# A nanobody against the immunity protein Imm1

A methionine on one of the target's strands reaches into the nanobody, where CDR and framework side chains surround it. The target is Imm1, the immunity protein of a predicted polymorphic toxin system from Actinokineospora.

Target sequence: MIDSILRGAFLHVDDLPHGVDLVSELRALNDPATPCLWVLSARSHDPHSPDRVRLKIGTHGDTGALMWIGNNQRLVPATGTNPDWATYYLAGMHDTHLPPHAEVPIETAYQALAEYLVTRERPTTIRWQPAQEE

Starting nanobody: EVQLVESGGGLVQPGGSLRLSCAASGFTEEILVMGWFRQAPGQEREFVALISIRHGETDYEDSAKGRFTISRDNAKNTVYLQMNSLKPEDTGVYFCAANAYSSRTRKTYIYWGQGTQVTVSS

Here is the predicted structure of the unmutated complex.
């Protein structure tokens, strides 16, 4: 069922059931009280593979979050707004801290997600910069 | 009855290796992720590693990256933590955890094992 897939937080977008609109599903799950994070990939691969590419997307009411990871890159939006590390919950198991500049307006996060779901490539609806270390 | 049973802890010298196992049984809910947390005396319980049961994707805390590997055997409902290059600061009780989804309640629930002791000392 789609509900259990979404709560698992690690989404292989090519394996979603037919007809699923992931943008709409994340909008429906967006709870202003609970910052949640999803980790998306377009192809299955060994977690230790150098080709592993992931889009992180977070939702927290009117705020969204984006991070691009892969090929030794950790990228955040160039115009991201959080000055300090921001906490998002992954898979109901643990808080994850996203670096400064990961946060954008929620609609910007949804637009980036919509592009990723079509192209499977790093979204171009925003400009990216290297993430702060640590 | 729902159970998570850890095994494989012990005493090891610095630089050594241990392999922890966690066997899940009695779940009627869908297990979404399983993971390992550790707690040193006088410290808060801290995240070590997790693995998605459906997809095998993993996440690690920074000090574990490159030294620890979490893996799964879905046929046995078991996850493993291979710990290499162990350091004294890795000493603690290692707890298995699972987050499972109930379609009946449409909620997730976290379950914990009893823990297994890992001691790294000369």

Numbering is sequential along each chain, with no antibody scheme. The methionine, target M93, initially meets binder V33, F37, L50, N99 and I110. CDR2 covers target F10 and H12, while CDR1 and CDR3 meet a target helix carrying D3, S4 and R7. Structures and outcomes alike are computed, so every ranking reflects a predicted interface rather than an experiment.

## CDR2 and the target's F10 and H12

H55->Y + S102->D ranks higher than the starting design and is carried forward. In CDR2, histidine touches only target H12, whereas the larger tyrosine also lies against target F10 and L11. Binder D59 gains contact with target L90. Position 102 in CDR3 has no steady partner before or after, so the tyrosine is the likelier contributor, though it is not tested alone.

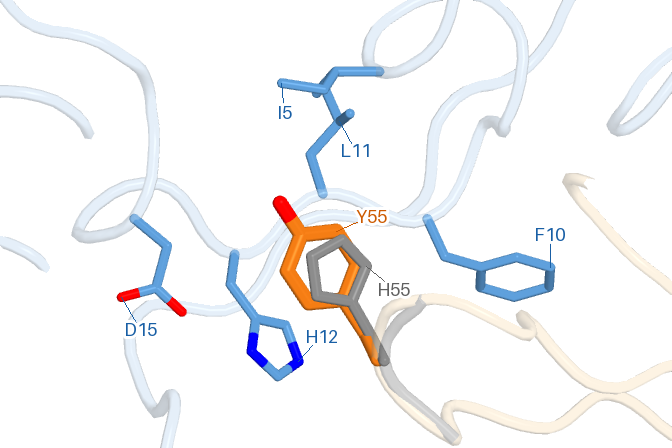
H55->Y beside target F10, L11 and H12, with the old side chain gray, the new one orange and target residues blue. These views use one predicted model apiece and draw its polar contacts as dashes; the text follows the consensus of the predictions, so the two can differ.

G56->L + E57->Y + D59->G ranks far lower than the best design so far, and the complex cannot be modelled reliably. The substitutions remove binder E57, which hydrogen-bonds to target H12 and S41 and forms a salt bridge with target R52, and the side chain resting on target L90. Replacing glycine may also strain CDR2.

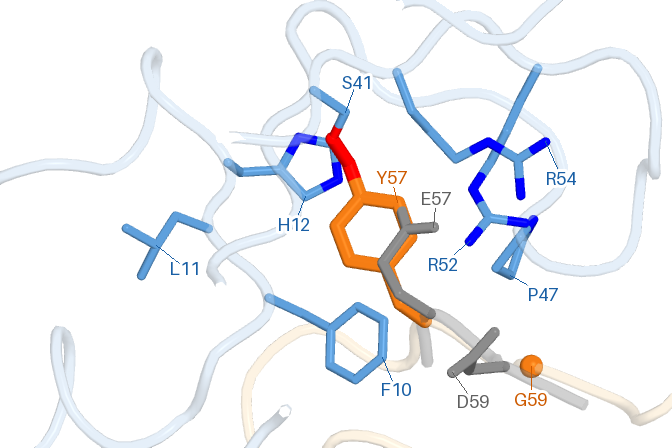
E57->Y + D59->G near target F10, H12, S41 and R52.

R54->F + S103->R ranks higher and becomes the best design so far. CDR2 position 54 gives up its contact with target I5, and neither new side chain finds a steady partner. Binder V33 gains target G8, while the backbone of binder R106 loses its hydrogen bond to target R7. These contacts do not explain the improvement.

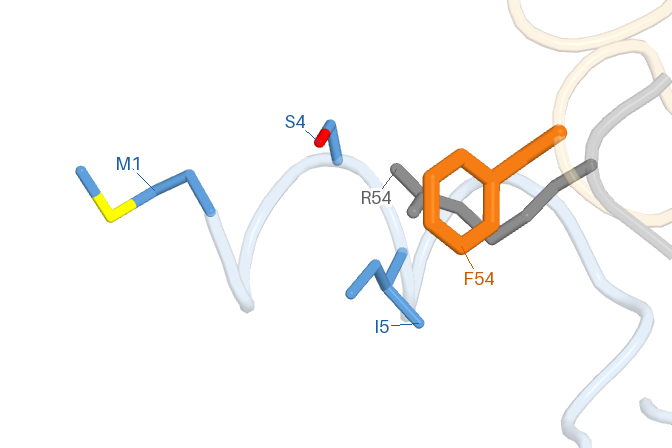
R54->F near target M1, S4 and I5.

With Y55->N + E57->I, the design ranks far lower. Asparagine trades the tyrosine's packing for a hydrogen bond to the backbone of target F10. Isoleucine still touches that phenylalanine but cannot keep the hydrogen bond to target H12 or the salt bridge to target R52. A hydrocarbon plausibly suits these polar partners poorly.

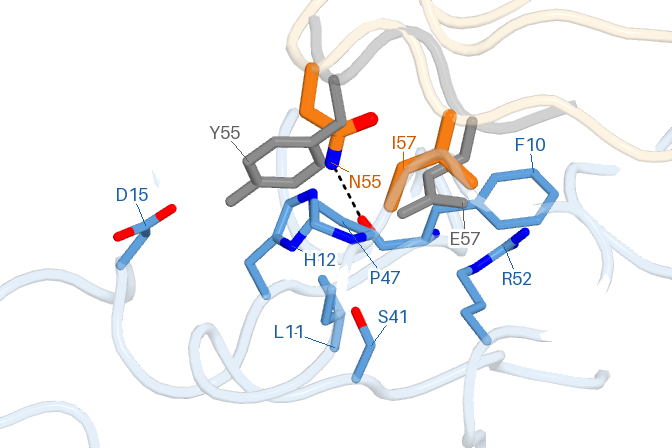
Y55->N + E57->I with target F10, H12 and R52.

E30->Q + E57->I + T108->Y also ranks far lower, with no dependable placement on the target. In the best design so far, binder E30 in CDR1 hydrogen-bonds to target S4, and binder T108 in CDR3 rests on target R7. Losing the acid at 57 is again a suspect, but the other substitutions may contribute.

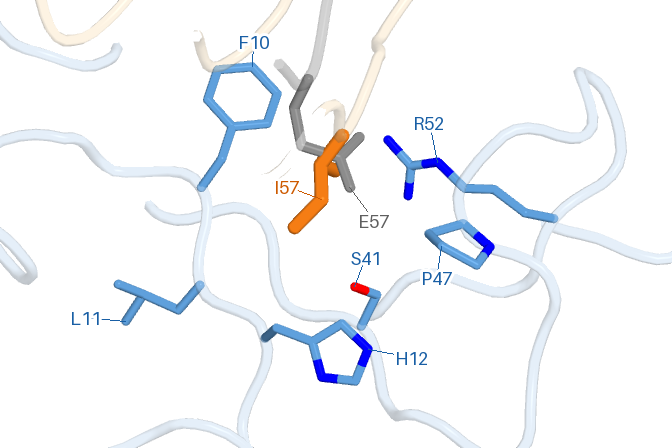
E57->I near target H12, S41 and R52.

## The CDRs around the target's M93, H12 and R7

E57->I + N99->G + Y101->F ranks far lower. Isoleucine lies on target F10 and H12 without the glutamate's polar bonds. In CDR3, glycine loses the asparagine's hydrogen bond to the backbone of target A91 and most of its contact with target M93. Phenylalanine keeps target R7 but loses target S4 and the hydrogen bond to target D3. The losses are too widespread to pin on one substitution.

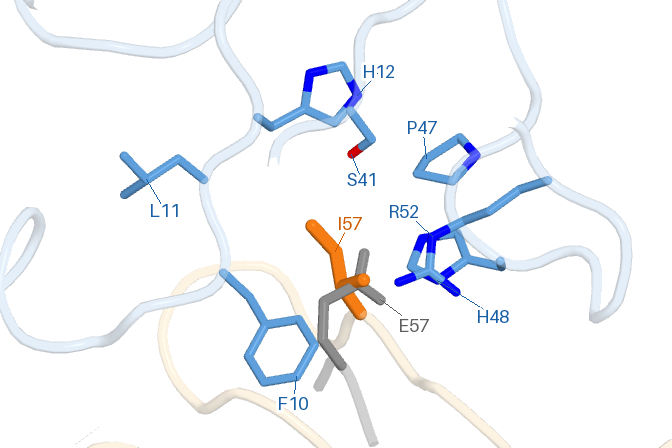
E57->I beside target F10, H12 and R52.

The variant G35->L + T108->I ranks far lower too. Leucine at the end of CDR1 reaches target M93, and isoleucine keeps the threonine's contact with target R7. Binder V33, however, loses target G8 and M93. One reading is that extra bulk at 35 displaces existing packing around the methionine.

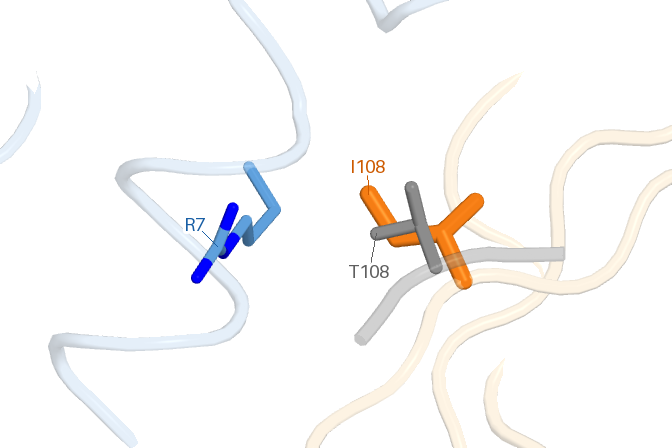
T108->I beside target R7.

E57->D + N99->K ranks far lower, which the contacts do not readily explain. Aspartate keeps the glutamate's interactions, and lysine hydrogen-bonds to the backbone of target R7 and A91, although binder V33 loses target A91. Burying a long, charged side chain beside target M93 may cost more than those bonds return.

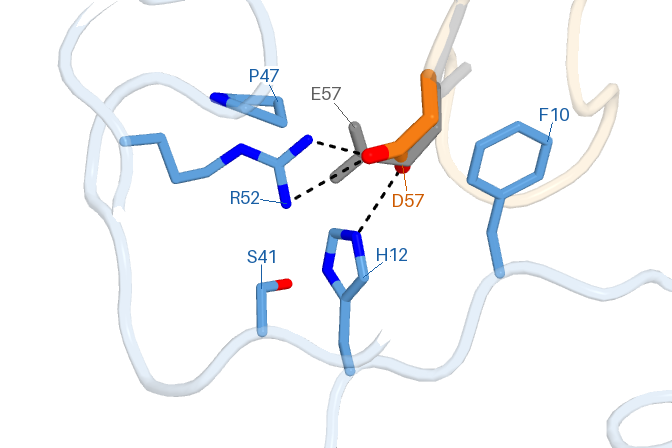
E57->D with target F10, H12 and R52.

D59->T + T108->E leaves the ranking about level and is not kept. Threonine in CDR2 moves onto target F10, giving up target L90 and the hydrogen bond to target H94. Glutamate adds a salt bridge to target R7. The gains and losses may cancel, or neither may matter much.

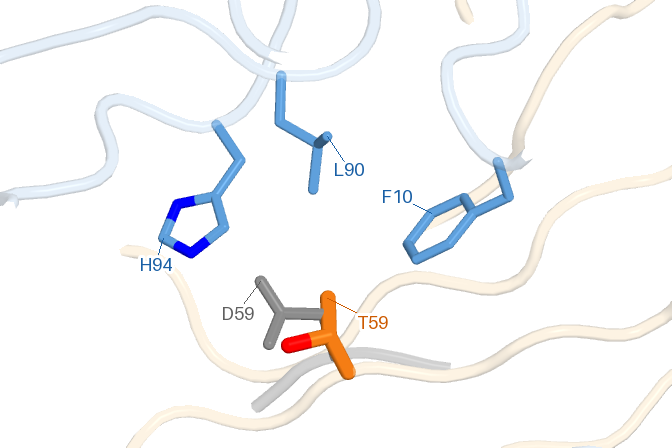
D59->T among target F10, L90 and H94.

Y55->N + N99->G ranks lower. The new asparagine bonds to the backbone of target F10 and touches target H12. Glycine again forfeits the bond to target A91 and only grazes target M93, while CDR3 loses some packing on the target helix. This suggests that binder N99 helps seat its loop.

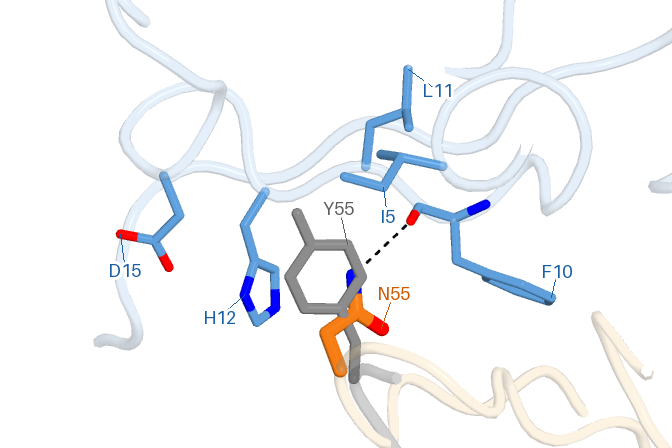
Y55->N near target F10, L11 and H12.

Combining E57->D + N99->D gives a design that ranks far lower. Position 57 again retains its interactions. Aspartate at 99 still touches target M93, but the bond to target A91 disappears, as does that between binder D59 and target H94. Aspartate resembles asparagine in shape, yet it is charged and cannot donate a hydrogen bond to a backbone carbonyl, which may account for the drop.

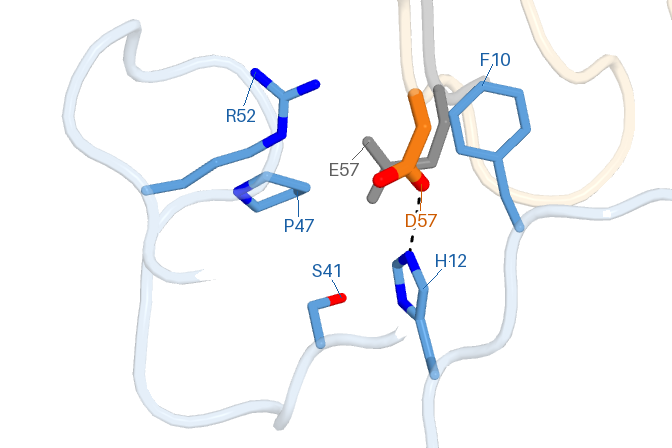
E57->D beside target H12, S41 and R52.

L32->A + A97->L + N99->I ranks far lower and yields no trustworthy model of the complex. Alanine shortens a CDR1 leucine that lies along target S4, R7 and G8. The CDR3 substitutions add bulk near target M93 and remove the amide that bonds to target A91. Any of these could be responsible.

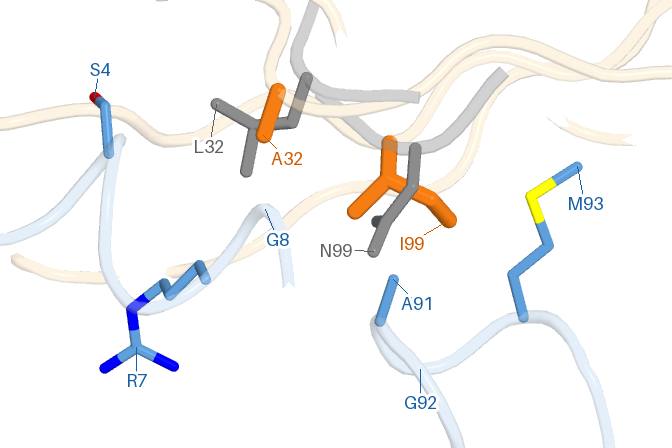
L32->A + N99->I with target S4, R7, A91 and M93.

## The target's strands and neighbouring helix

Y55->N + E57->D + T58->S ranks higher, and all three substitutions are carried forward. Asparagine bonds to the backbone of target F10. Aspartate keeps the hydrogen bond to target H12, though the salt bridge to target R52 is gone, and position 58 stays marginal. Binder L50 now meets target L90 and M93, and binder F54 meets target S4, while binder Y101 loses its bond to target D3.

Shorter side chains may let CDR2 settle closer, but none is tested alone. The result also suggests that the earlier variants containing Y55->N or E57->D suffer mainly from their accompanying substitutions.

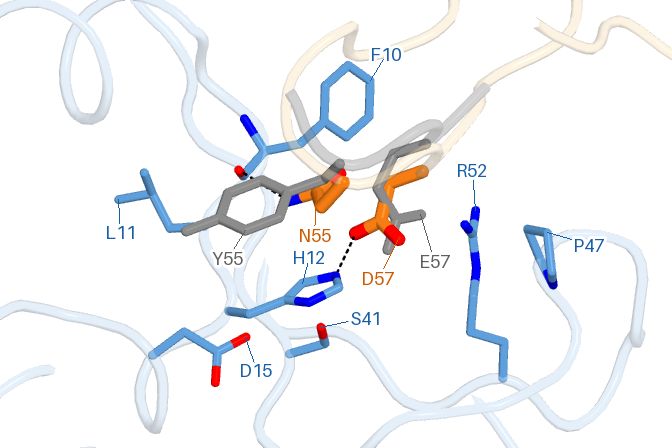
Y55->N + E57->D near target F10, H12 and R52.

E30->L + Y101->F ranks lower than this new best design so far. Leucine cannot make the glutamate's hydrogen bond to target S4 and hardly reaches it. Phenylalanine preserves the ring's packing on target D3, S4 and R7, so position 30 seems the likelier cause. Contacts with target M1 and L90 also lapse elsewhere.

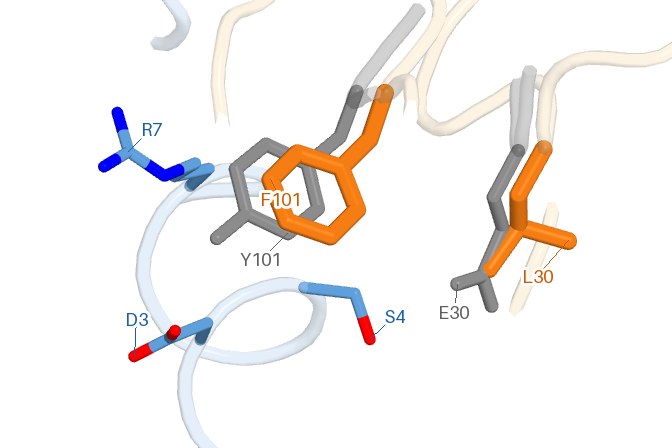
E30->L + Y101->F beside target D3, S4 and R7.

With S52->L + I110->S, the nanobody ranks far lower and cannot be placed with confidence. The small CDR2 serine sits against target F10, where leucine may not fit. Serine at 110 removes a hydrophobic CDR3 side chain from target M93. The two effects cannot be separated.

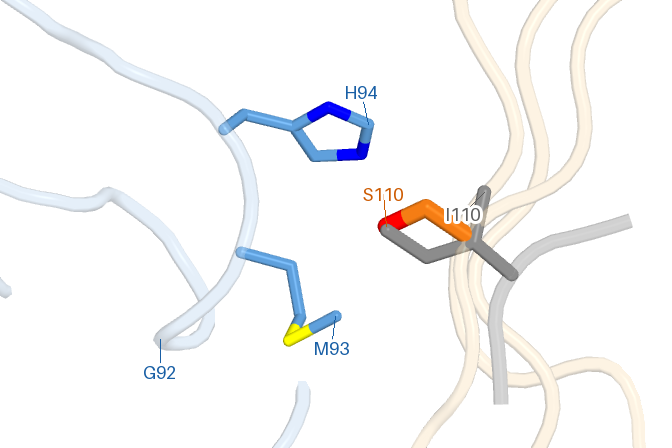
I110->S near target G92, M93 and H94.

## The whole interface

The best design overall carries R54->F + H55->N + E57->D + T58->S + S102->D + S103->R. It ranks far higher than the start, and its interface is predicted with confidence.

Final sequence: EVQLVESGGGLVQPGGSLRLSCAASGFTEEILVMGWFRQAPGQEREFVALISIFNGDSDYEDSAKGRFTISRDNAKNTVYLQMNSLKPEDTGVYFCAANAYDRRTRKTYIYWGQGTQVTVSS

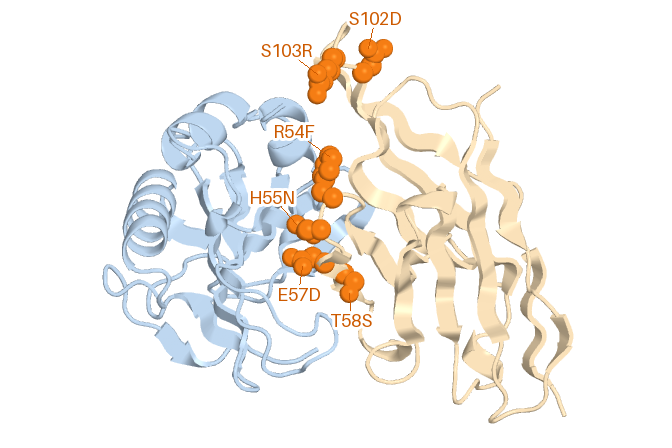
The final complex, with the target pale blue, the binder pale orange and side chains that differ from the start as orange spheres.

Because every variant combines substitutions, preferences at single positions are inferences. Around target M93, the predictions favor hydrophobic binder residues V33, F37, L50 and I110, together with the neutral amide of N99 bonded to the backbone of target A91. Every variant replacing that asparagine ranks lower or far lower.

At target F10 and H12, they favor a compact, polar CDR2: a small residue at 52, asparagine at 55 and aspartate at 57. The salt bridge to target R52 appears dispensable. Along the target helix, they favor a hydrogen-bonding side chain at binder position 30, leucine at 32 and an aromatic ring at 101.

The predictions disfavor variants with isoleucine or tyrosine at binder position 57, charge at 99, extra bulk at 35, 52 or 97, or trimmed hydrophobic side chains at 32 and 110.